# Side-chain chemistry of a minibinder against a PRC-barrel protein

The binding site on this bacterial PRC-barrel domain-containing protein posed a mixed chemical problem. Its strands and loops set aromatic rings beside polar and acidic groups, so a binder had to cover greasy surface while making up for the hydrogen bonds to water that it displaced.

Target sequence: MNTNQTKISEIQFYPIKPKDGLLGFVSFVLDDKFWMGSVAVFSRRDGGYRLVYPTRKVADQNINIFHPIDQVVGRQAETAISEKVAKIISEPYESIEPPSSQ

Starting minibinder, 91 residues: DYWEKLDLSDSDDLVEFMEILHSLIIKADKTDSETERNEIKSVIRRMAFKLKKNFPQFAKLFDRFVSAVNKSDFKEVRETASIMLEVIFAQ

The two are predicted to dock like this:
């Protein structure tokens, strides 16, 4: 079936030293039109991941700079990003046979 | 340029630097303007030079990346950038 689905692509994960469940940050492209960055990735108690969209402080409130307002979009982003993050964390050995050794 | 002041030994700065680089790669690939593409490619090459100075152990990888940028071979640019991300953050 054709596309009234949201497209999540160009996912990049930027790992940091784990701190209080924070694993790193992700960027991605939404619908081939918007680059979205600085989305934090936290580990969940059940072994999955959750996203925290970036905020800024306005007066005494933290407000999102951007975030999904549609639950379906939010779940699609979380699913796609979690799959990428899980793969990266579980497969650390990229340098075993590096092509740049030429 | 804002990214020039980032300290690549600081992990928050490094993440921000790599995010900027990724966004510029996407923009250079998608633009219909050859003038704009060449301007963005110039910035990308300068960012690669900063990476090379900060991570000289990966110099050949950065040179491969720059070569791909020069050719506007964005499939190879993305491939090399992905490898760059892995090796830099594996430190």
């Amino acid at each position: 079936m054709n596309t009234n689905q949201t497209k999540i692509s160009e996912i990049q994960f930027y790992p940091i030293k784990p701190k209080d469940g924070l694993l790193g940050f992700v960027s991605f492209v939404l619908d081939d039109k918007f680059w979205m960055g600085s989305v934090a990735v936290f580990s969940r108690r059940d072994g999955g991941y959750r996203l925290v969209y970036p905020t800024r402080k306005v007066a005494d409130q933290n407000i999102n700079i951007f975030h999904p307002i549609d639950q379906v979009v939010g779940r699609q982003a979380e699913t796609a990003i979690s799959e990428k993050v899980a793969k990266i964390i579980s497969e650390p050995y990229e340098s075993i046979e590096p092509p740049s050794s030429q | 340029d804002y990214w020039e002041k980032l300290d690549l030994s600081d992990s928050d700065d490094l993440v921000e630097f790599m995010e900027i680089l990724h966004s510029l790669i996407i923009k250079a690939d998608k633009t219909d303007s050859e003038t704009e593409r060449n301007e963005i490619k110039s910035v990308i090459r300068r960012m690669a030079f900063k990476l090379k100075k900060n991570f000289p152990q990966f110099a050949k990888l950065f040179d491969r990346f720059v070569s791909a940028v020069n050719k506007s071979d964005f499939k190879e640019v993305r491939e090399t950038a992905s490898i760059m991300l892995e090796v830099i953050f594996a430190q």

Helices 1 and 4 of the binder faced the target's aromatic Tyr14, Phe25 and Trp35, polar Gln12, Ser27 and Ser38, and acidic Glu10. Each step introduced mutations into the working design, meaning the best binder up to that point. All structures and binding effects came from computation rather than experiment.

## 1. Ala81Tyr

Binder Ala81, on helix 4, had no steady contact with the target. Relative to the starting design, Ala81Tyr was predicted to bind far better. The tyrosine lay against target Gln12 and hydrogen-bonded to target Tyr14, probably filling space that alanine could not reach. Although binder His22 lost its hydrogen bond to target Ser27, this became the working design.

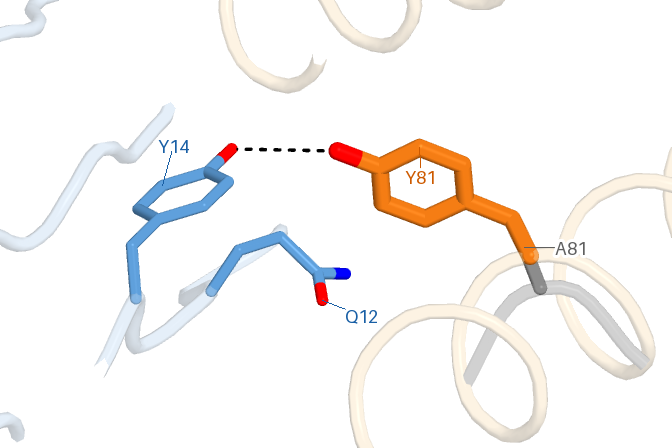
Ala81Tyr beside target Gln12 and Tyr14, with the old side chain gray, the new one orange and target residues blue. Only one of the repeated predictions is pictured each time, with dashes for its possible hydrogen bonds; only those that persist from model to model count as bonds in the text.

## 2. Arg78Lys/Glu86Arg

On helix 4, binder Arg78 formed a salt bridge with target Glu10, and binder Glu86 grazed target Ile96. The variant gave a large gain in predicted affinity and was carried forward. Lys78 kept the bridge, Arg86 brushed target Ile88, Glu91, Tyr93 and Ile96, and binder His22 regained its bond to target Ser27. Reversing the charge near Glu91 may have helped, but neither mutation was tested alone.

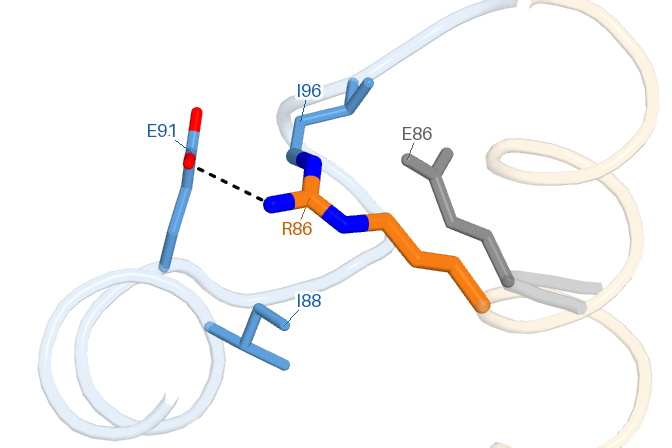
Glu86Arg with target Ile88, Glu91 and Ile96.

## 3. Glu19Leu/His22Gln

On helix 1, binder Glu19 hydrogen-bonded to the side chain and backbone of target Ser38, while binder His22 bonded to target Ser27 and Trp35. Once both were replaced, the binder was predicted to bind far more loosely, and the pair was dropped. No reliable pose emerged. Leucine cannot make glutamate's hydrogen bonds, and glutamine differs from histidine in shape, so either could have disrupted this polar network.

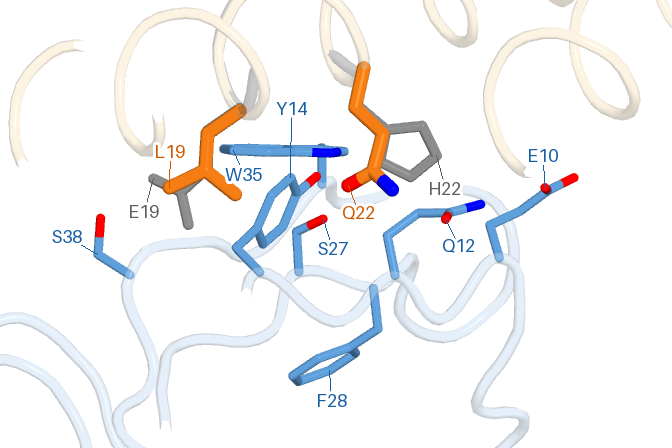
Glu19Leu/His22Gln laid onto the earlier pose, with target Ser27, Trp35 and Ser38 among the neighbours.

## 4. Lys78Glu/Leu85Val

Binder Lys78 paired with target Glu10, and binder Leu85, further along helix 4, rested on target Gln12 and Tyr14. With these mutations, the binder ranked far below the working design in predicted binding and was set aside. It could not be placed with confidence. Repulsion between Glu78 and the target's acid was a plausible cause, though this step did not separate the mutations.

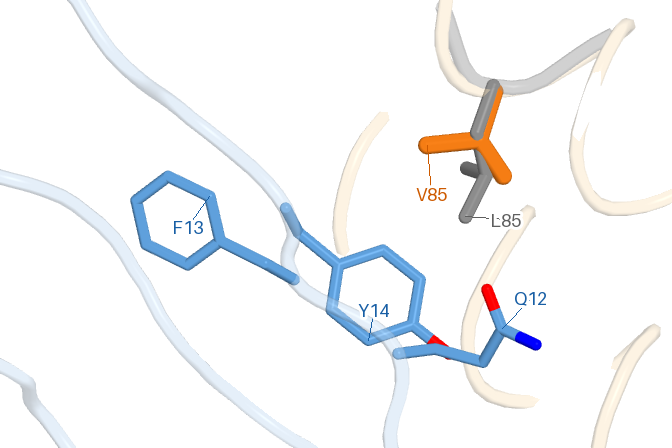
Leu85Val laid onto the earlier pose beside target Gln12, Phe13 and Tyr14.

## 5. Glu19Arg/Arg64His

Besides bonding to target Ser38, binder Glu19 lay against target Tyr14 and Trp35. Binder Arg64, on helix 3, hydrogen-bonded to target Ser100. Had the pair been adopted, the predicted hold on the target would have been far weaker. The modelled pose was uncertain. A long cation probably suited the Ser38 site less than a hydrogen-bond acceptor did, although losing Arg64 may also have mattered.

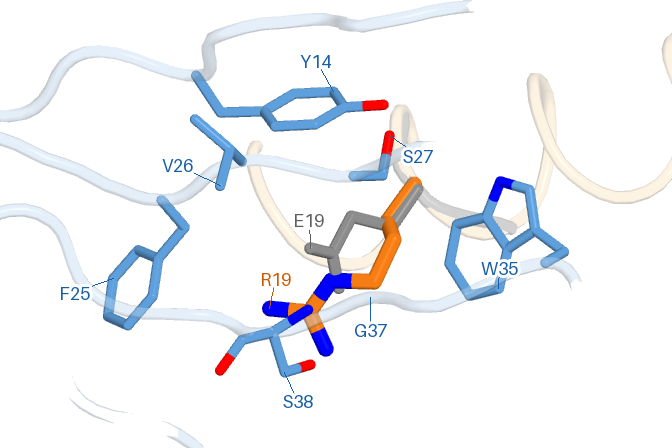
Glu19Arg laid onto the earlier pose, near target Tyr14, Trp35, Gly37 and Ser38.

## 6. Asp12Leu/Leu85Val

Binder Asp12, on helix 1, lacked a stable contact, while binder Leu85 touched target Gln12 and Tyr14. Relative to the working design, the variant was predicted to bind better, and it took over that role. Leu12 settled against target Phe25, and Val85 kept only the Tyr14 contact. Covering an aromatic ring with a hydrophobic side chain may have supplied the gain. Valine's acceptance here also pointed to Lys78Glu as the likelier problem in step 4.

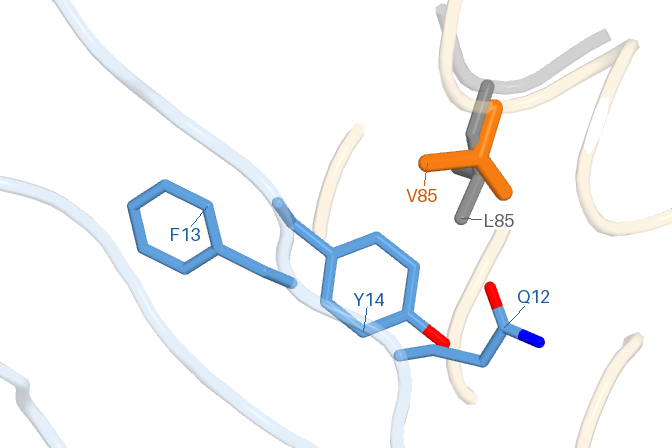
Leu85Val with target Gln12, Phe13 and Tyr14.

## 7. Leu12His/Lys78Leu

Binder Leu12 covered target Phe25, and binder Lys78 bridged to target Glu10. The variant showed a large loss of predicted affinity and was not kept. His12 still met Phe25, but Leu78 hardly reached Glu10, and binder Lys30 lost a hydrogen bond to the backbone of target Asp32. The missing salt bridge was a likely cause, perhaps compounded by the more polar residue at position 12.

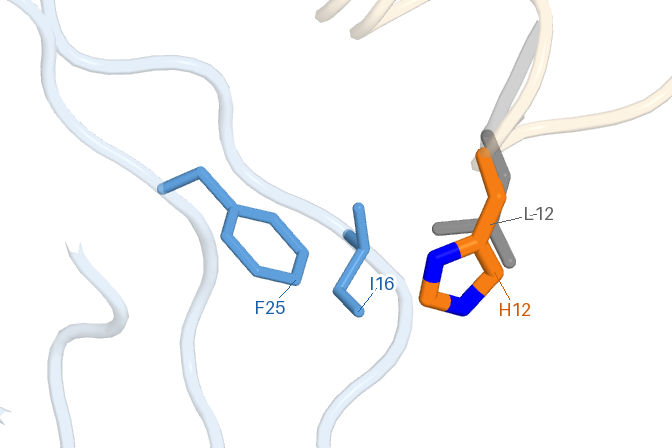
Leu12His with target Ile16 and Phe25.

## 8. Lys78His/Arg86Asn

This step replaced two cations on binder helix 4: Lys78, paired with target Glu10, and Arg86, which by now rested on target Ile96. With both changed, the binder was expected to bind more loosely, so the working design stayed. His78 only skimmed Glu10, and Asn86 had no steady partner. Binder Val85 gained contact with target Gln12, but binder His22 lost its bonds to target Ser27 and Trp35. Histidine, shorter and mostly neutral, was probably a poor substitute for lysine.

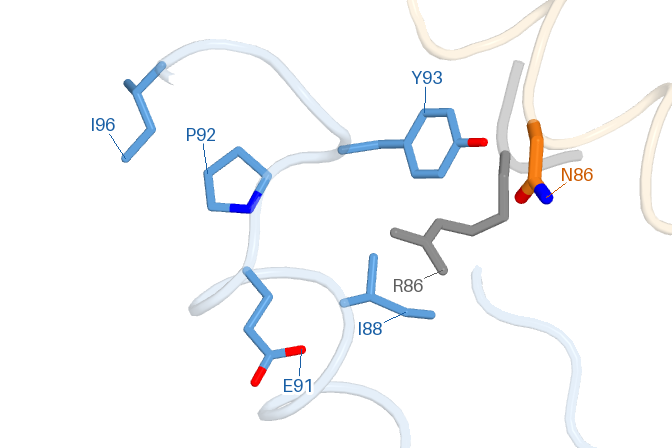
Arg86Asn with target Ile88, Glu91, Pro92, Tyr93 and Ile96.

## 9. Met18Ser/Ile26Arg

On helix 1, binder Met18 touched target Tyr14, and binder Ile26 lay against target Glu10 and Val29. The variant ranked far below the working design in computed binding and was discarded. Ser18 still touched Tyr14, and Arg26 formed a salt bridge with Glu10 but left Val29. The pose shifted, bringing binder Ser11 onto target Ile16 and breaking the hydrogen bonds of binder His22. The new ion pair apparently could not repay the disturbed packing and polar contacts.

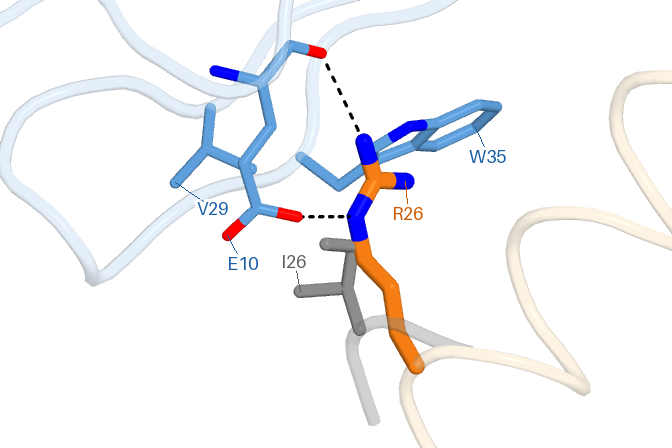
Ile26Arg with target Glu10, Val29 and Trp35.

## 10. Arg86Val/Ala90Val

Near the end of helix 4, binder Arg86 contacted target Ile96, and binder Ala90 contacted target Tyr93. Adopting the two valines would have weakened the predicted hold, so neither was retained. Val86 sat against target Tyr93 and Ile96, Val90 grazed target Pro15, and binder Lys30 lost its bond to target Asp32. Removing a positive charge near an acidic stretch, or placing β-branched residues in a helix, may have outweighed the packing.

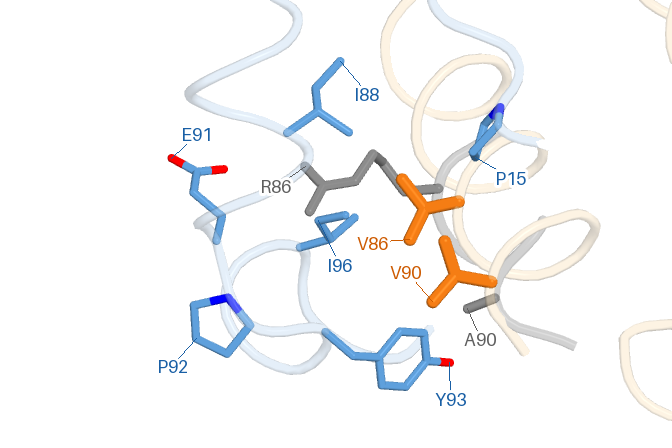
Arg86Val/Ala90Val with target Pro15, Glu91, Tyr93 and Ile96 among the neighbours.

## 11. Leu14Ala/Thr80Ile

Neither binder Leu14, on helix 1, nor binder Thr80, on helix 4, steadily touched the target. Relative to the working design, the variant was predicted to bind about the same and was not adopted. The new side chains also stayed clear of the target, which probably explained the result.

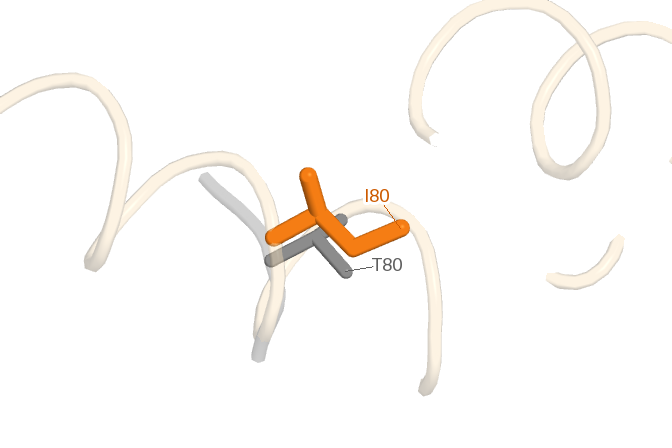
Thr80Ile, with no target residue near enough to draw.

## 12. Phe49Ala/Thr80Ile

Binder Phe49, on helix 2, lay outside the interface, as did binder Thr80. Predicted affinity was roughly level, and the working design stood. Neither replacement found a target partner. Removing a large ring can affect folding stability, which this comparison of binding did not settle.

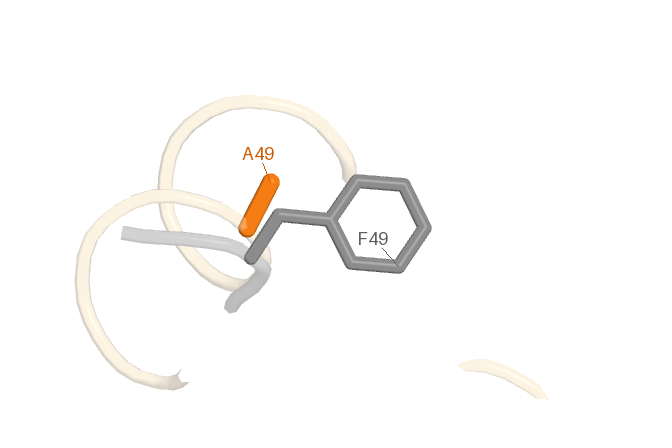
Phe49Ala, with no target residue within drawing range.

## 13. Asp29Glu/Ser72Asn

Binder Asp29, on helix 1, and Ser72, in a binder loop, made no lasting target contacts. Once mutated, the binder was expected to bind much as before, and the pair was left out. Asn72 remained free, Glu29 approached the like charge of target Glu10, and binder Lys30 lost its bond to target Asp32. Neither change in contacts appeared costly.

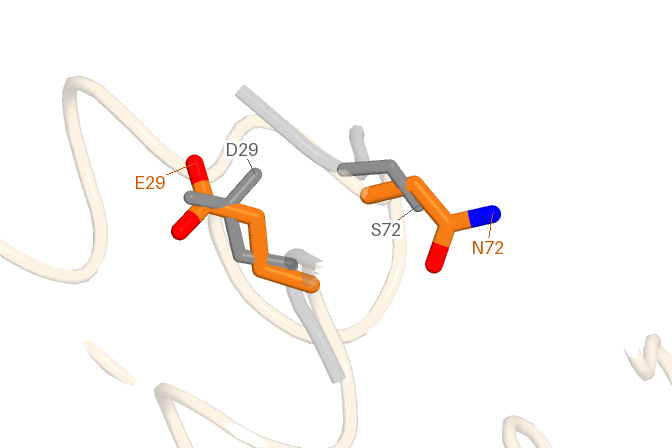
Asp29Glu/Ser72Asn, with no target residue close enough to show.

## 14. Met18Leu/Tyr81Glu

Binder Met18 leaned on target Tyr14, while binder Tyr81 hydrogen-bonded to that residue and covered target Gln12. With these mutations, predicted binding ranked far below the working design, which was retained. Leu18 kept the Tyr14 contact and added a backbone hydrogen bond, but Glu81 scarcely reached Gln12. Binder His22 traded its bonds to target Ser27 and Trp35 for one to the backbone of target Glu10. Given step 1, losing the tyrosine was the likelier cause.

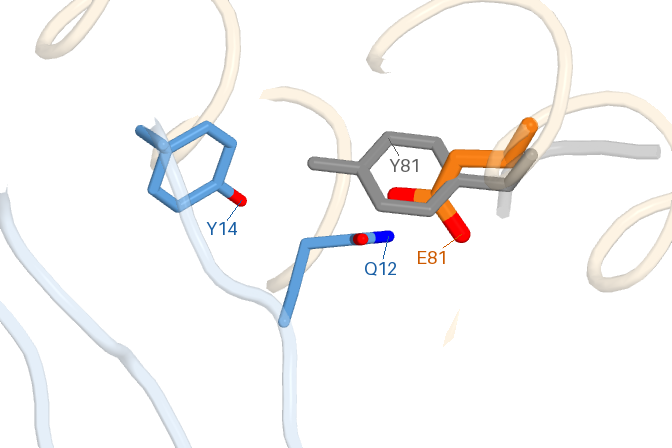
Tyr81Glu with target Gln12 and Tyr14.

## 15. Ser23Ala

Binder Ser23, on helix 1, sat against target Trp35. Had Ser23Ala been adopted, the target would have been held about equally tightly, according to the prediction. Alanine preserved the contact, suggesting that the serine hydroxyl added little.

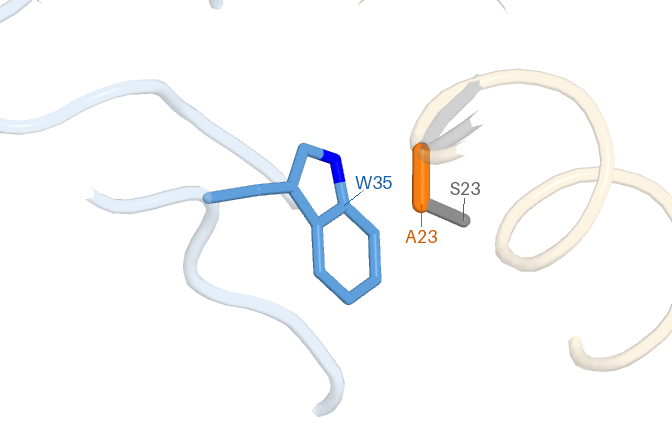
Ser23Ala with target Trp35.

## 16. Leu61Pro/Ile83Phe

Binder Leu61, on helix 3, had no steady target contact, and binder Ile83, on helix 4, brushed target Glu97. Relative to the working design, predicted binding was about the same, and the pair was not kept. Pro61 stayed off the target, while Phe83 spread across target Ile96, Glu97, Pro98 and Pro99. The contacts did not explain why this added packing brought no gain.

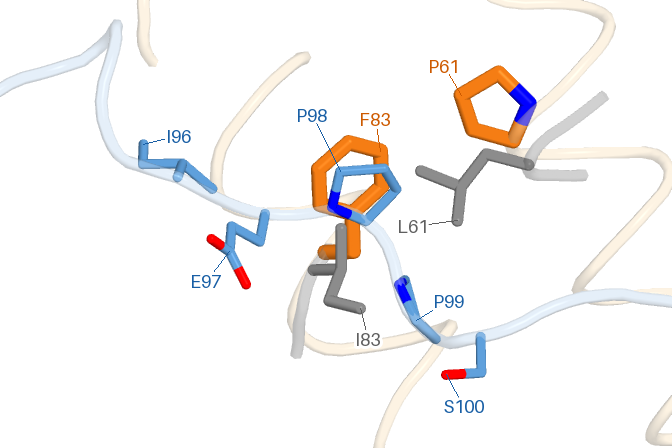
Leu61Pro/Ile83Phe with target Ile96 through Ser100.

## 17. Ser23Gly/Lys60Phe

Binder Ser23 touched target Trp35, whereas binder Lys60, on helix 3, had no regular partner on the target. The variant came out near parity in predicted affinity and was not carried forward. Gly23 made only glancing contact with Trp35, Phe60 met target Pro99, and binder Ala90 left target Tyr93. These changes may have cancelled out, or each may have mattered little.

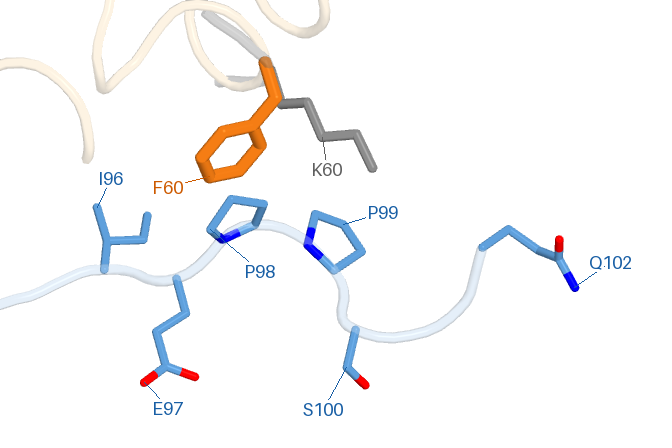
Lys60Phe with target Ile96 through Ser100 and Gln102.

## The final design and what the target favors

The best design came from step 6 and carried Asp12Leu/Arg78Lys/Ala81Tyr/Leu85Val/Glu86Arg. It was predicted to bind far better than the start, with a confidently modelled interface.

Final sequence: DYWEKLDLSDSLDLVEFMEILHSLIIKADKTDSETERNEIKSVIRRMAFKLKKNFPQFAKLFDRFVSAVNKSDFKEVKETYSIMVRVIFAQ

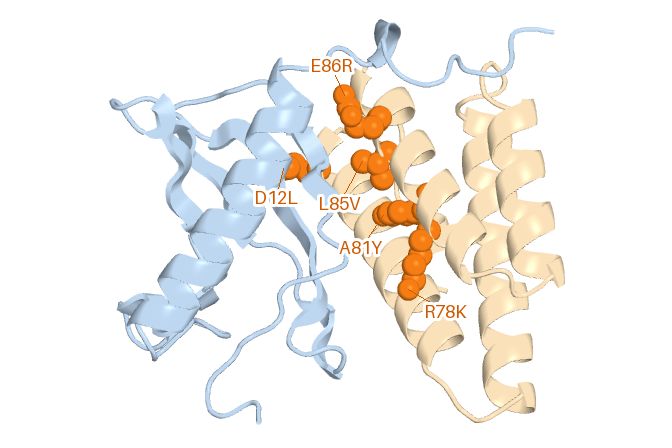
The final complex, with the target pale blue, the binder pale orange and side chains that differ from the start as orange spheres.

On binder helix 1, the predictions favored a polar centre, with Glu19 accepting hydrogen bonds from target Ser38 and His22 linking target Ser27 and Trp35. Hydrophobic binder residues flanked it: Leu12 and Val15 on target Phe25, Met18 on target Tyr14, and Ile26 on target Val29. A small residue sufficed at position 23.

On binder helix 4, they favored tyrosine at 81, the only gain traced to a single mutation, and a long cation at 78 facing target Glu10. Binder Val85 and Phe89 supplied nonpolar cover for target Tyr14, and arginine appeared preferable at 86, although it was only tested in pairs.

The predictions argued against removing or reversing the charge at 78, replacing the polar centre, putting an acid at 81, or exchanging the packing at 18 and 26 for polar side chains. Mutations away from the interface and extra aromatic packing on the target's proline-rich tail offered no computed advantage.